# Mutating an antibody Fv against Hfq

The target is the RNA-binding protein Hfq from a Bacillota bacterium: MNKLTQNLQDRFLDLLRSQNIAVTVYLLNGYQIKGVITGFDSFTIVVSDGTREDLIYKHAISTITPSRFVNFIPTKEKGENAESG

The starting binder is an antibody Fv: VH: QVQLQQSGPGLVKPSQTLSLTCGISGDSIKKDFVLWNWLRQSPSRGLEWLGRTLYRGRWTNDYAVSMKSRITINPDTSRNQFSLQLNSVTPEDTAVYYCARTSVDLEAGLAIKMDVWGRGTLVTVSS VL: QSVLTQPPSASGTPGQRVTISCSGSSSNIGRRHVNWYQQVPGKPPKLLIYYNDKRPSGVSDRFSGSKSGTSASLAISGLQSEDEADYYCEALDNSLNATVFGGGTKLTVL

Predicted starting complex, target first:
Amino acid sequence: MNKLTQNLQDRFLDLLRSQNIAVTVYLLNGYQIKGVITGFDSFTIVVSDGTREDLIYKHAISTITPSRFVNFIPTKEKGENAESG
Amino acid sequence: QVQLQQSGPGLVKPSQTLSLTCGISGDSIKKDFVLWNWLRQSPSRGLEWLGRTLYRGRWTNDYAVSMKSRITINPDTSRNQFSLQLNSVTPEDTAVYYCARTSVDLEAGLAIKMDVWGRGTLVTVSS
Amino acid sequence: QSVLTQPPSASGTPGQRVTISCSGSSSNIGRRHVNWYQQVPGKPPKLLIYYNDKRPSGVSDRFSGSKSGTSASLAISGLQSEDEADYYCEALDNSLNATVFGGGTKLTVL
């Protein structure tokens, strides 16, 4: 069992990072930071606009909004004898 | 297509403020993943980056360390343009000034590139 | 004095290959990608190569770039008279928090 499929936060962040999906990070203080998530750990995320990287503490984040639709909740794909993907 | 159109006086007296504007057509100054730069070029200094402005949910400016005490770059969203003000000029500020757009390639590792340039404005600082 | 070092001039004959070097440091080229610009006299610089070796649409495949360590190189194959121009390398610099350029290389086609 992949531990990322059971941790909603890690799956969400790893999907955004691995696919270079642009995000808007809404901070509790009302500021917004636009960029791509380039890394994260248990307490922080790193957001880059190509010139600078901001380290953002997760506890200061209200919402992370991707620029496009994402499926961060895994669904079991219908198996079949055709191996459809 | 994106075009940058520069305007401003070509002659400025020493100790005064140099002011230039860069109008943007075919793009929005608030577009995500673009940055708006000012540069200059002279025979003695070559091509020199002065600073930039960008919108990251709020306006953010970066200035060359050598220029920080004298430079201001202001975005104007209602006119879709950005300006350069350089205070207390001397003859060493004589140069061709350029505005330029930097775009970010999300599919190429967040690579940045100055892909659109204005035509340049010669500014002479002389009494 | 430019942060990145380029030879002030280079030359070649039509059909030949020429290279232009760009030397930096660990605070710029060593950690950041390199872009190259071509400037014909009287015109603004034009993007030629970005991200070390990528060509924007409309740039001939005669132009190629590479990076190794803290140095970069622009190569022009099949040299043509219209390649006569100034060439600049550029990178971000982490120590200066700035975009930095080379001093430029004037290419003459003989």

The site spans target strand residues Q32 to V36, T38, S48, E53 and D54, plus loop residues N20, A22 and D49 to R52. Binder residues are marked heavy or light and numbered sequentially along each chain. Every structure and binding verdict here is a prediction from modelling, not a measurement. Each candidate is built on and compared with the incumbent, the best design so far.

## 1. Heavy L110F

What does heavy L110F do to the interaction with the target? It is predicted to loosen it.

In CDR-H3, the leucine rests against target V36. The phenylalanine variant cannot be placed reliably, perhaps because a rigid ring is too bulky here. The starting design remains the incumbent.

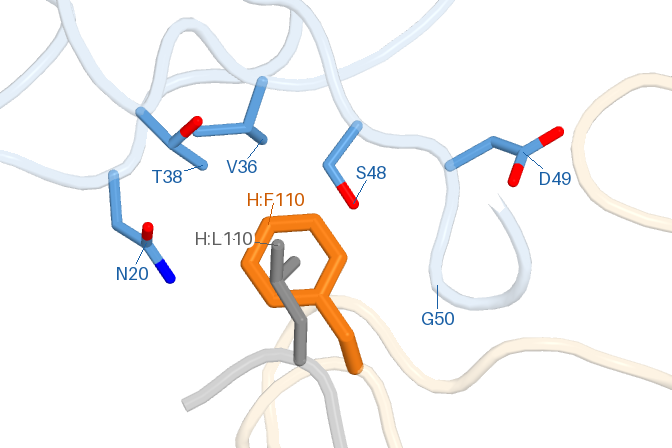
Heavy L110F near target V36, S48 and D49, with the old side chain gray, the new one orange and target residues blue. Here and below, any dashes link polar atoms that lie close in one sampled model; the description keeps to bonds found in a majority of the models.

## 2. Heavy L54F

For binding, is heavy L54F an upgrade or a downgrade? Neither; the prediction is a sideways move.

Both side chains at this CDR-H2 position only graze target D49 and R52, so the ring apparently adds little alone. The mutation is not kept.

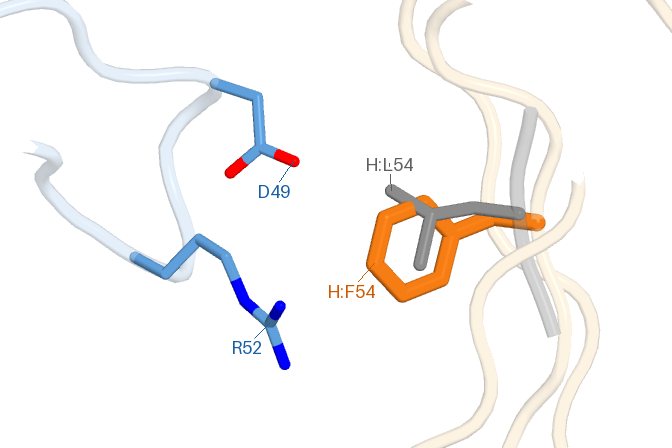
Heavy L54F beside target D49 and R52.

## 3. Heavy F33L, heavy L106K and light R32Y

Are these three mutations expected to enhance or reduce affinity? They are expected to reduce it sharply.

Heavy F33 (CDR-H1) covers target A22, G35 and V36, heavy L106 (CDR-H3) skims the same area, and light R32 (CDR-L1) hydrogen-bonds to the target T51 backbone. The candidate has no dependable pose and is dropped. Losing the ring, adding charge near a nonpolar patch or losing the hydrogen bond could each be responsible.

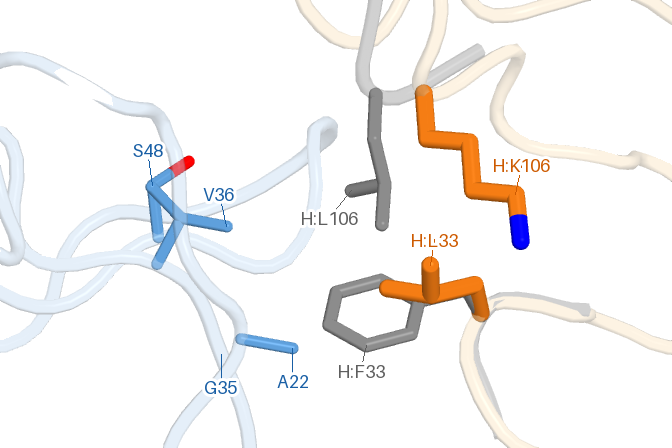
Heavy F33L and L106K, laid onto the earlier design's pose, near target A22, G35, V36 and S48.

## 4. Heavy L54F, R58Y and G109N

Is binding preserved, improved or reduced by heavy L54F, R58Y and G109N? The model has it improved.

In CDR-H2, heavy F54 now leans on target D49, while position 58 trades packing against target Y31 for a faint touch on Q32 and I33. In CDR-H3, heavy N109 just reaches target N20, where glycine had no stable contact. Heavy L54F alone was neutral, so the gain presumably needs at least one of the others. All three enter the new incumbent.

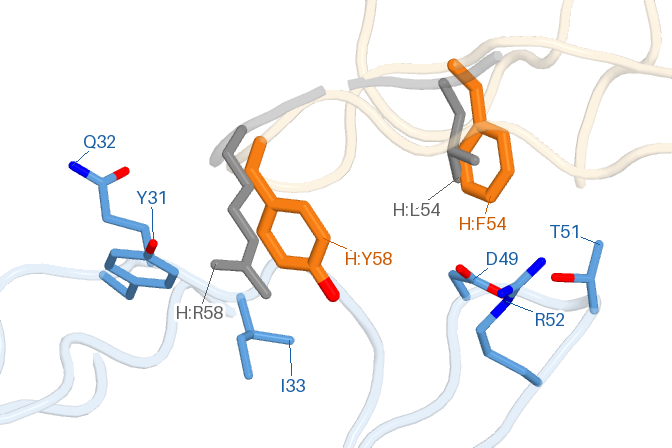
Heavy L54F and R58Y with target Y31, Q32, I33, D49 and R52.

## 5. Heavy R56Y

True or false: with heavy R56Y, the binder no longer binds as well as the incumbent. True; predicted binding is far weaker.

This CDR-H2 arginine forms salt bridges with target D49 and D54, lies against target R52 and makes a backbone-to-backbone hydrogen bond with target K34. Tyrosine cannot supply the charge, which may explain why no convincing pose emerges. Arginine stays.

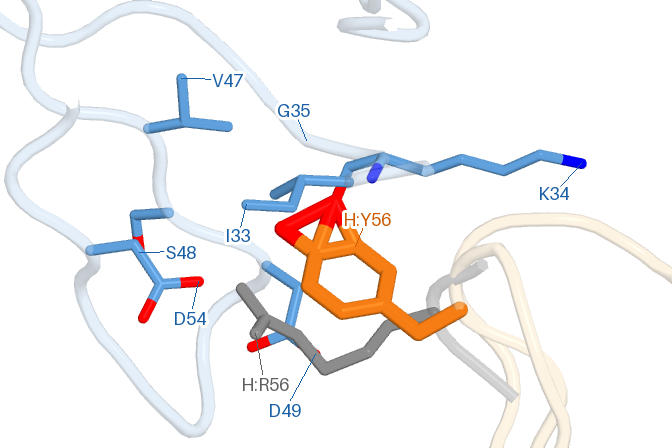
Heavy R56Y among target K34, D49 and D54.

## 6. Heavy L110I

Would heavy L110I be preferred over the incumbent for engaging the target? No, the incumbent is predicted to bind better.

Isoleucine still meets target V36 and adds D49, but the pose moves. Heavy F33 leaves target A22 for K34 and D49, and heavy D32 loses its hold on target K34. A new hydrogen bond from heavy Y58 to target R52 evidently does not compensate. Given the phenylalanine result too, this position seems sensitive to shape.

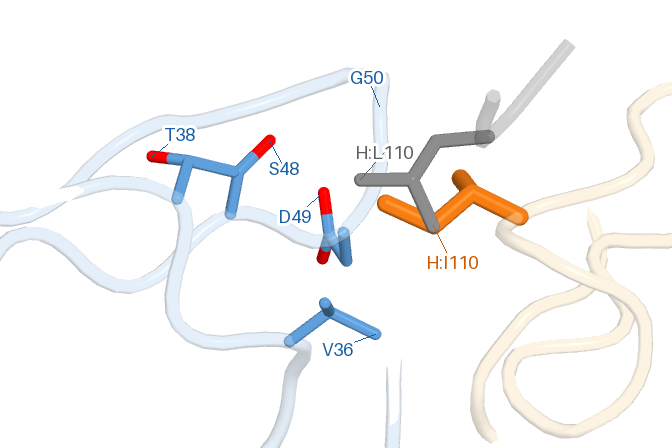
Heavy L110I near target V36, S48 and D49.

## 7. Heavy R56N

What does heavy R56N do to the interaction? It loosens it in the model.

Asparagine keeps the backbone bond to target K34 and hydrogen-bonds to target D49, but both salt bridges vanish. A short, neutral amide seems only a partial substitute for arginine, so the incumbent stands.

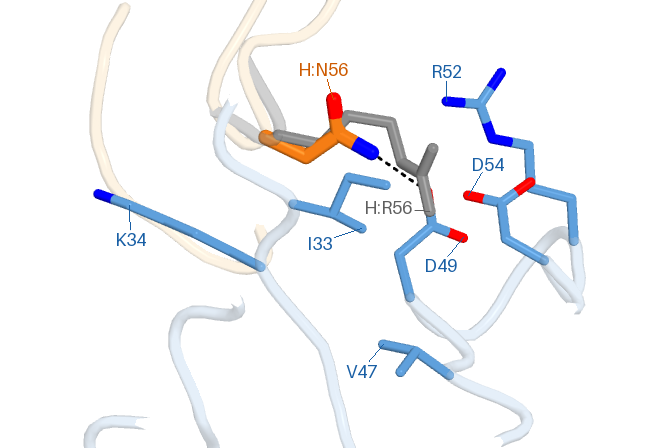
Heavy R56N with target K34, D49, R52 and D54.

## 8. Light L92P

Is light L92P an upgrade or a downgrade? Neither; computed binding is about level.

Proline gives up this CDR-L3 leucine's contact with target T51, and the binder resettles. Heavy F33 moves from target A22 toward K34 and D49, while heavy R56 loses its backbone bond. The leucine's contact looks dispensable, but with no gain, leucine stays.

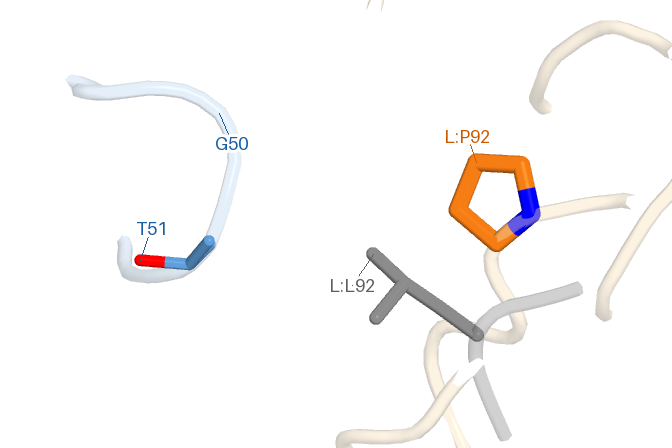
Light L92P beside target G50 and T51.

## 9. Heavy F54M, G57S and Y58H

Should these CDR-H2 mutations enhance or reduce affinity? They are expected to reduce it.

Heavy M54 keeps the contact with target D49, and heavy H58 merely brushes target Y31. Heavy S57 adds packing on target Y31 and Q32 and a hydrogen bond to the Q32 backbone. However, heavy R56 loses its backbone bond to target K34 and its packing against target R52. That may outweigh the gains, though no single mutation can be blamed. None is kept.

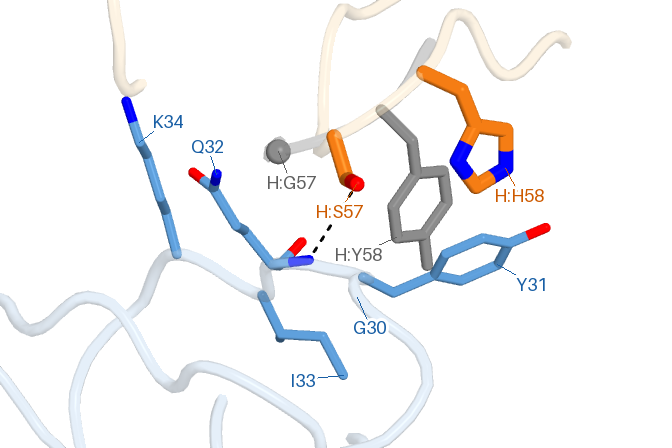
Heavy G57S and Y58H along target G30 to K34.

## 10. Heavy V104I

Does heavy V104I preserve, improve or reduce binding? Predicted binding is reduced.

The CDR-H3 valine hardly reaches target D49 and G50. Isoleucine presses on D49, and heavy L110 and light R32 gain contacts with target G50. But heavy R56 loses its salt bridge to target D49 and its backbone bond, suggesting that the added bulk disturbs better interactions. Valine stays.

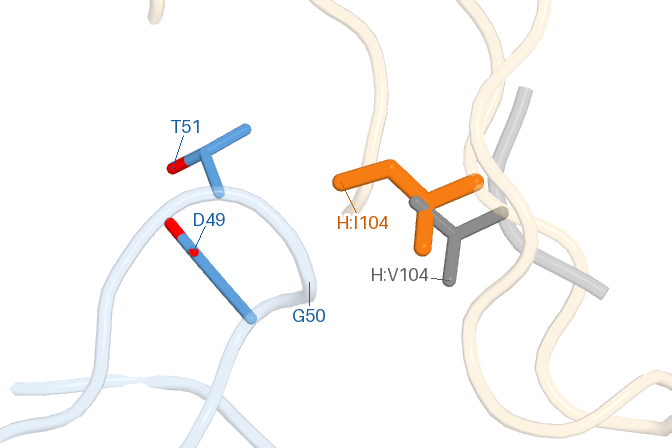
Heavy V104I near target D49, G50 and T51.

## 11. Light N97F

True or false: with light N97F, the binder no longer binds as well as the incumbent. False; it is predicted to bind better.

Neither side chain at this CDR-L3 position makes lasting contact with the target. Elsewhere, heavy L106 settles onto target V36, and heavy R52 approaches the like-charged target R52. The effect is presumably indirect, and the contacts do not fully explain it. This candidate becomes the incumbent.

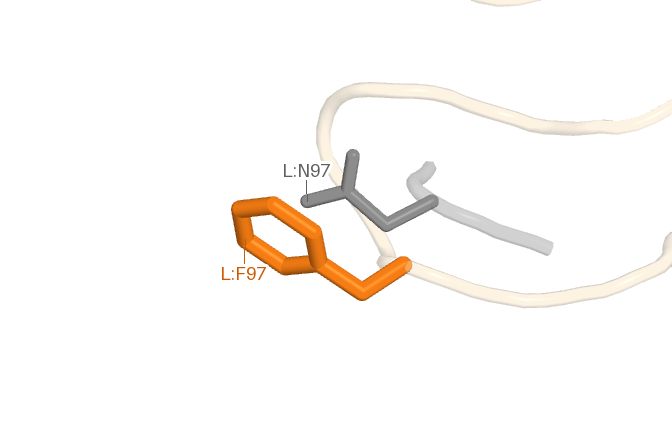
Light N97F, with no target residue close enough to be drawn.

## 12. Heavy G57F, Y58F and L110M

Would this triple mutant be preferred over the incumbent? No, its modelled binding is much poorer.

Heavy G57 and Y58 only skirt the target strand from Q32 to K34, while heavy L110 sits against target V36 and S48. The candidate yields no trustworthy pose and is discarded. A ring replacing glycine could strain CDR-H2, and other changes at heavy 110 have fared poorly, but the causes cannot be separated.

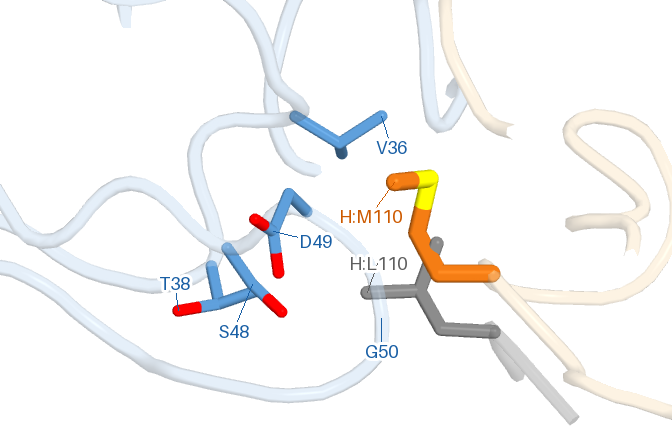
Heavy L110M near target V36, S48 and D49.

## 13. Heavy D32T

What does heavy D32T do to the interaction? It is predicted to tighten it.

The CDR-H1 aspartate both packs against target K34 and forms a salt bridge with it. Threonine keeps only the packing, and heavy R56 stops packing against target D49. These losses do not explain the gain, although an exposed salt bridge often barely repays the cost of shedding water. The mutation joins the incumbent.

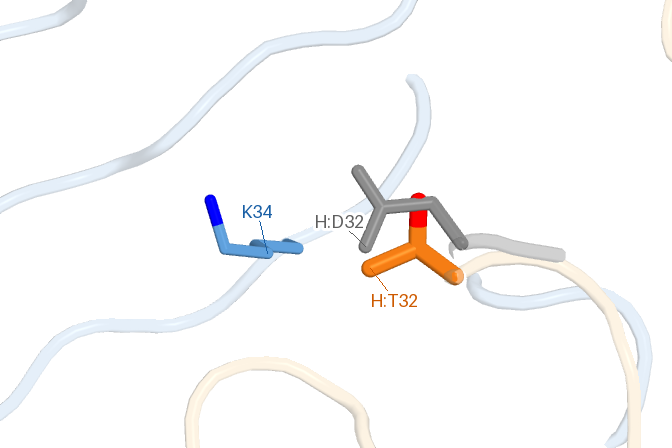
Heavy D32T beside target K34.

## 14. Heavy Y55K

Is heavy Y55K an upgrade or a downgrade? It is a predicted downgrade.

The CDR-H2 tyrosine lies against target K34. Lysine loses that contact, plausibly because it lacks a flat face and brings a like charge. Heavy Y58 picks up target Y31, apparently too little in return. Tyrosine stays.

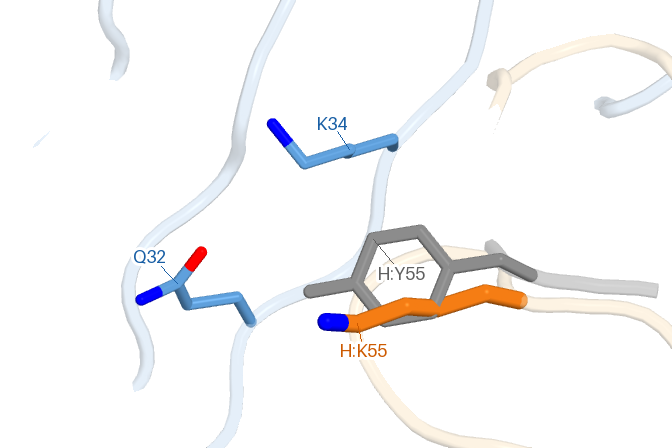
Heavy Y55K near target Q32 and K34.

## 15. Heavy V104L

Is heavy V104L expected to enhance or reduce affinity? It is expected to reduce it.

Like isoleucine, leucine reaches target D49 while contacts break elsewhere. This time heavy F54 leaves target R52, and heavy L106 leaves target V36. Both results suggest there is little room beyond valine, which is retained.

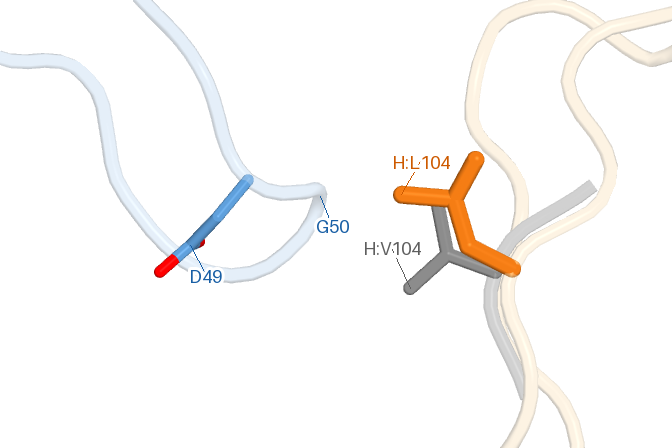
Heavy V104L beside target D49 and G50.

## 16. Heavy R56F

Is binding preserved, improved or reduced by heavy R56F? It is greatly reduced in the model.

Phenylalanine offers target D49 and D54 neither charge nor side-chain hydrogen bonds, and no credible pose is found. Both aromatic replacements suffer large losses and asparagine a plain one, consistent with a need for a flexible cation. The incumbent is unchanged.

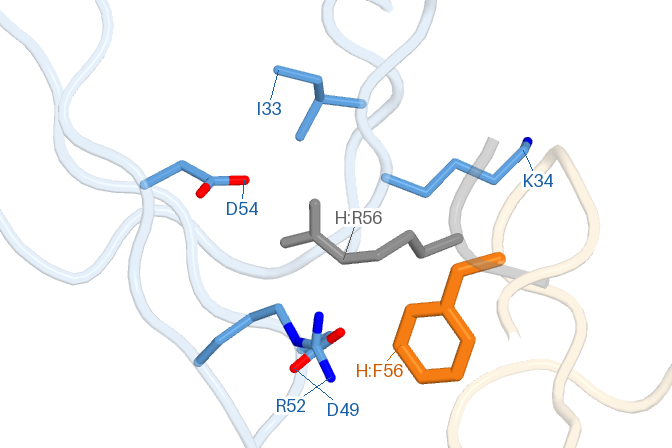
Heavy R56F among target K34, D49, R52 and D54.

## 17. Heavy R52S

True or false: with heavy R52S, the binder no longer binds as well as the incumbent. True; it is predicted to bind far less well.

This CDR-H2 arginine sits near target R52, so serine removes an apparent repulsion. Yet heavy F54 loses target R52 and light R32 loses its hydrogen bond to target T51, while heavy I112 gains packing on T51. The arginine may support the surrounding loops, and it stays.

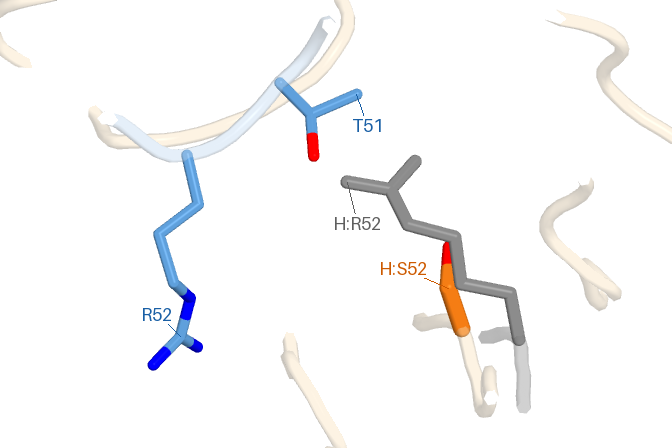
Heavy R52S near target T51 and R52.

## What the predictions favor

The best design is candidate 13, carrying heavy D32T, L54F, R58Y and G109N with light N97F. It is predicted to bind far better than the start, with moderate confidence in the modelled interface.

Its sequences are: VH: QVQLQQSGPGLVKPSQTLSLTCGISGDSIKKTFVLWNWLRQSPSRGLEWLGRTFYRGYWTNDYAVSMKSRITINPDTSRNQFSLQLNSVTPEDTAVYYCARTSVDLEANLAIKMDVWGRGTLVTVSS VL: QSVLTQPPSASGTPGQRVTISCSGSSSNIGRRHVNWYQQVPGKPPKLLIYYNDKRPSGVSDRFSGSKSGTSASLAISGLQSEDEADYYCEALDNSLFATVFGGGTKLTVL

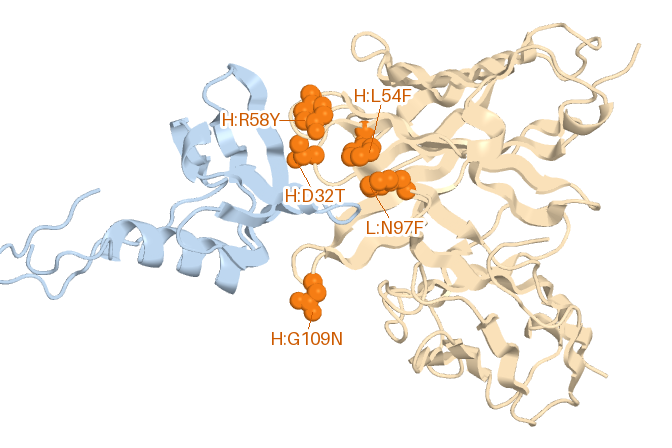
The whole final complex, with Hfq pale blue, the binder pale orange and side chains that differ from the start as orange spheres.

The predictions favor arginine at heavy 56, pairing with target D49 and D54, and arginine at heavy 52 despite the nearby like charge. Target K34 suits tyrosine at heavy 55 and threonine over aspartate at heavy 32. The nonpolar patch around target A22 and V36 takes heavy F33, L106 and L110, though only L110 is tested alone.

In the final model, the target's D49 to E53 stretch is held by heavy L35, F54 and I112, a salt bridge from heavy D62, and light R32, which bonds to the T51 backbone and pairs with E53. Phenylalanine at light 97 appears to help from outside the interface.

The predictions argue against neutral residues, especially rings, at heavy 56, serine at heavy 52, lysine at heavy 55, enlarging heavy V104 and reshaping heavy L110. New contacts tend not to pay when they displace established ones.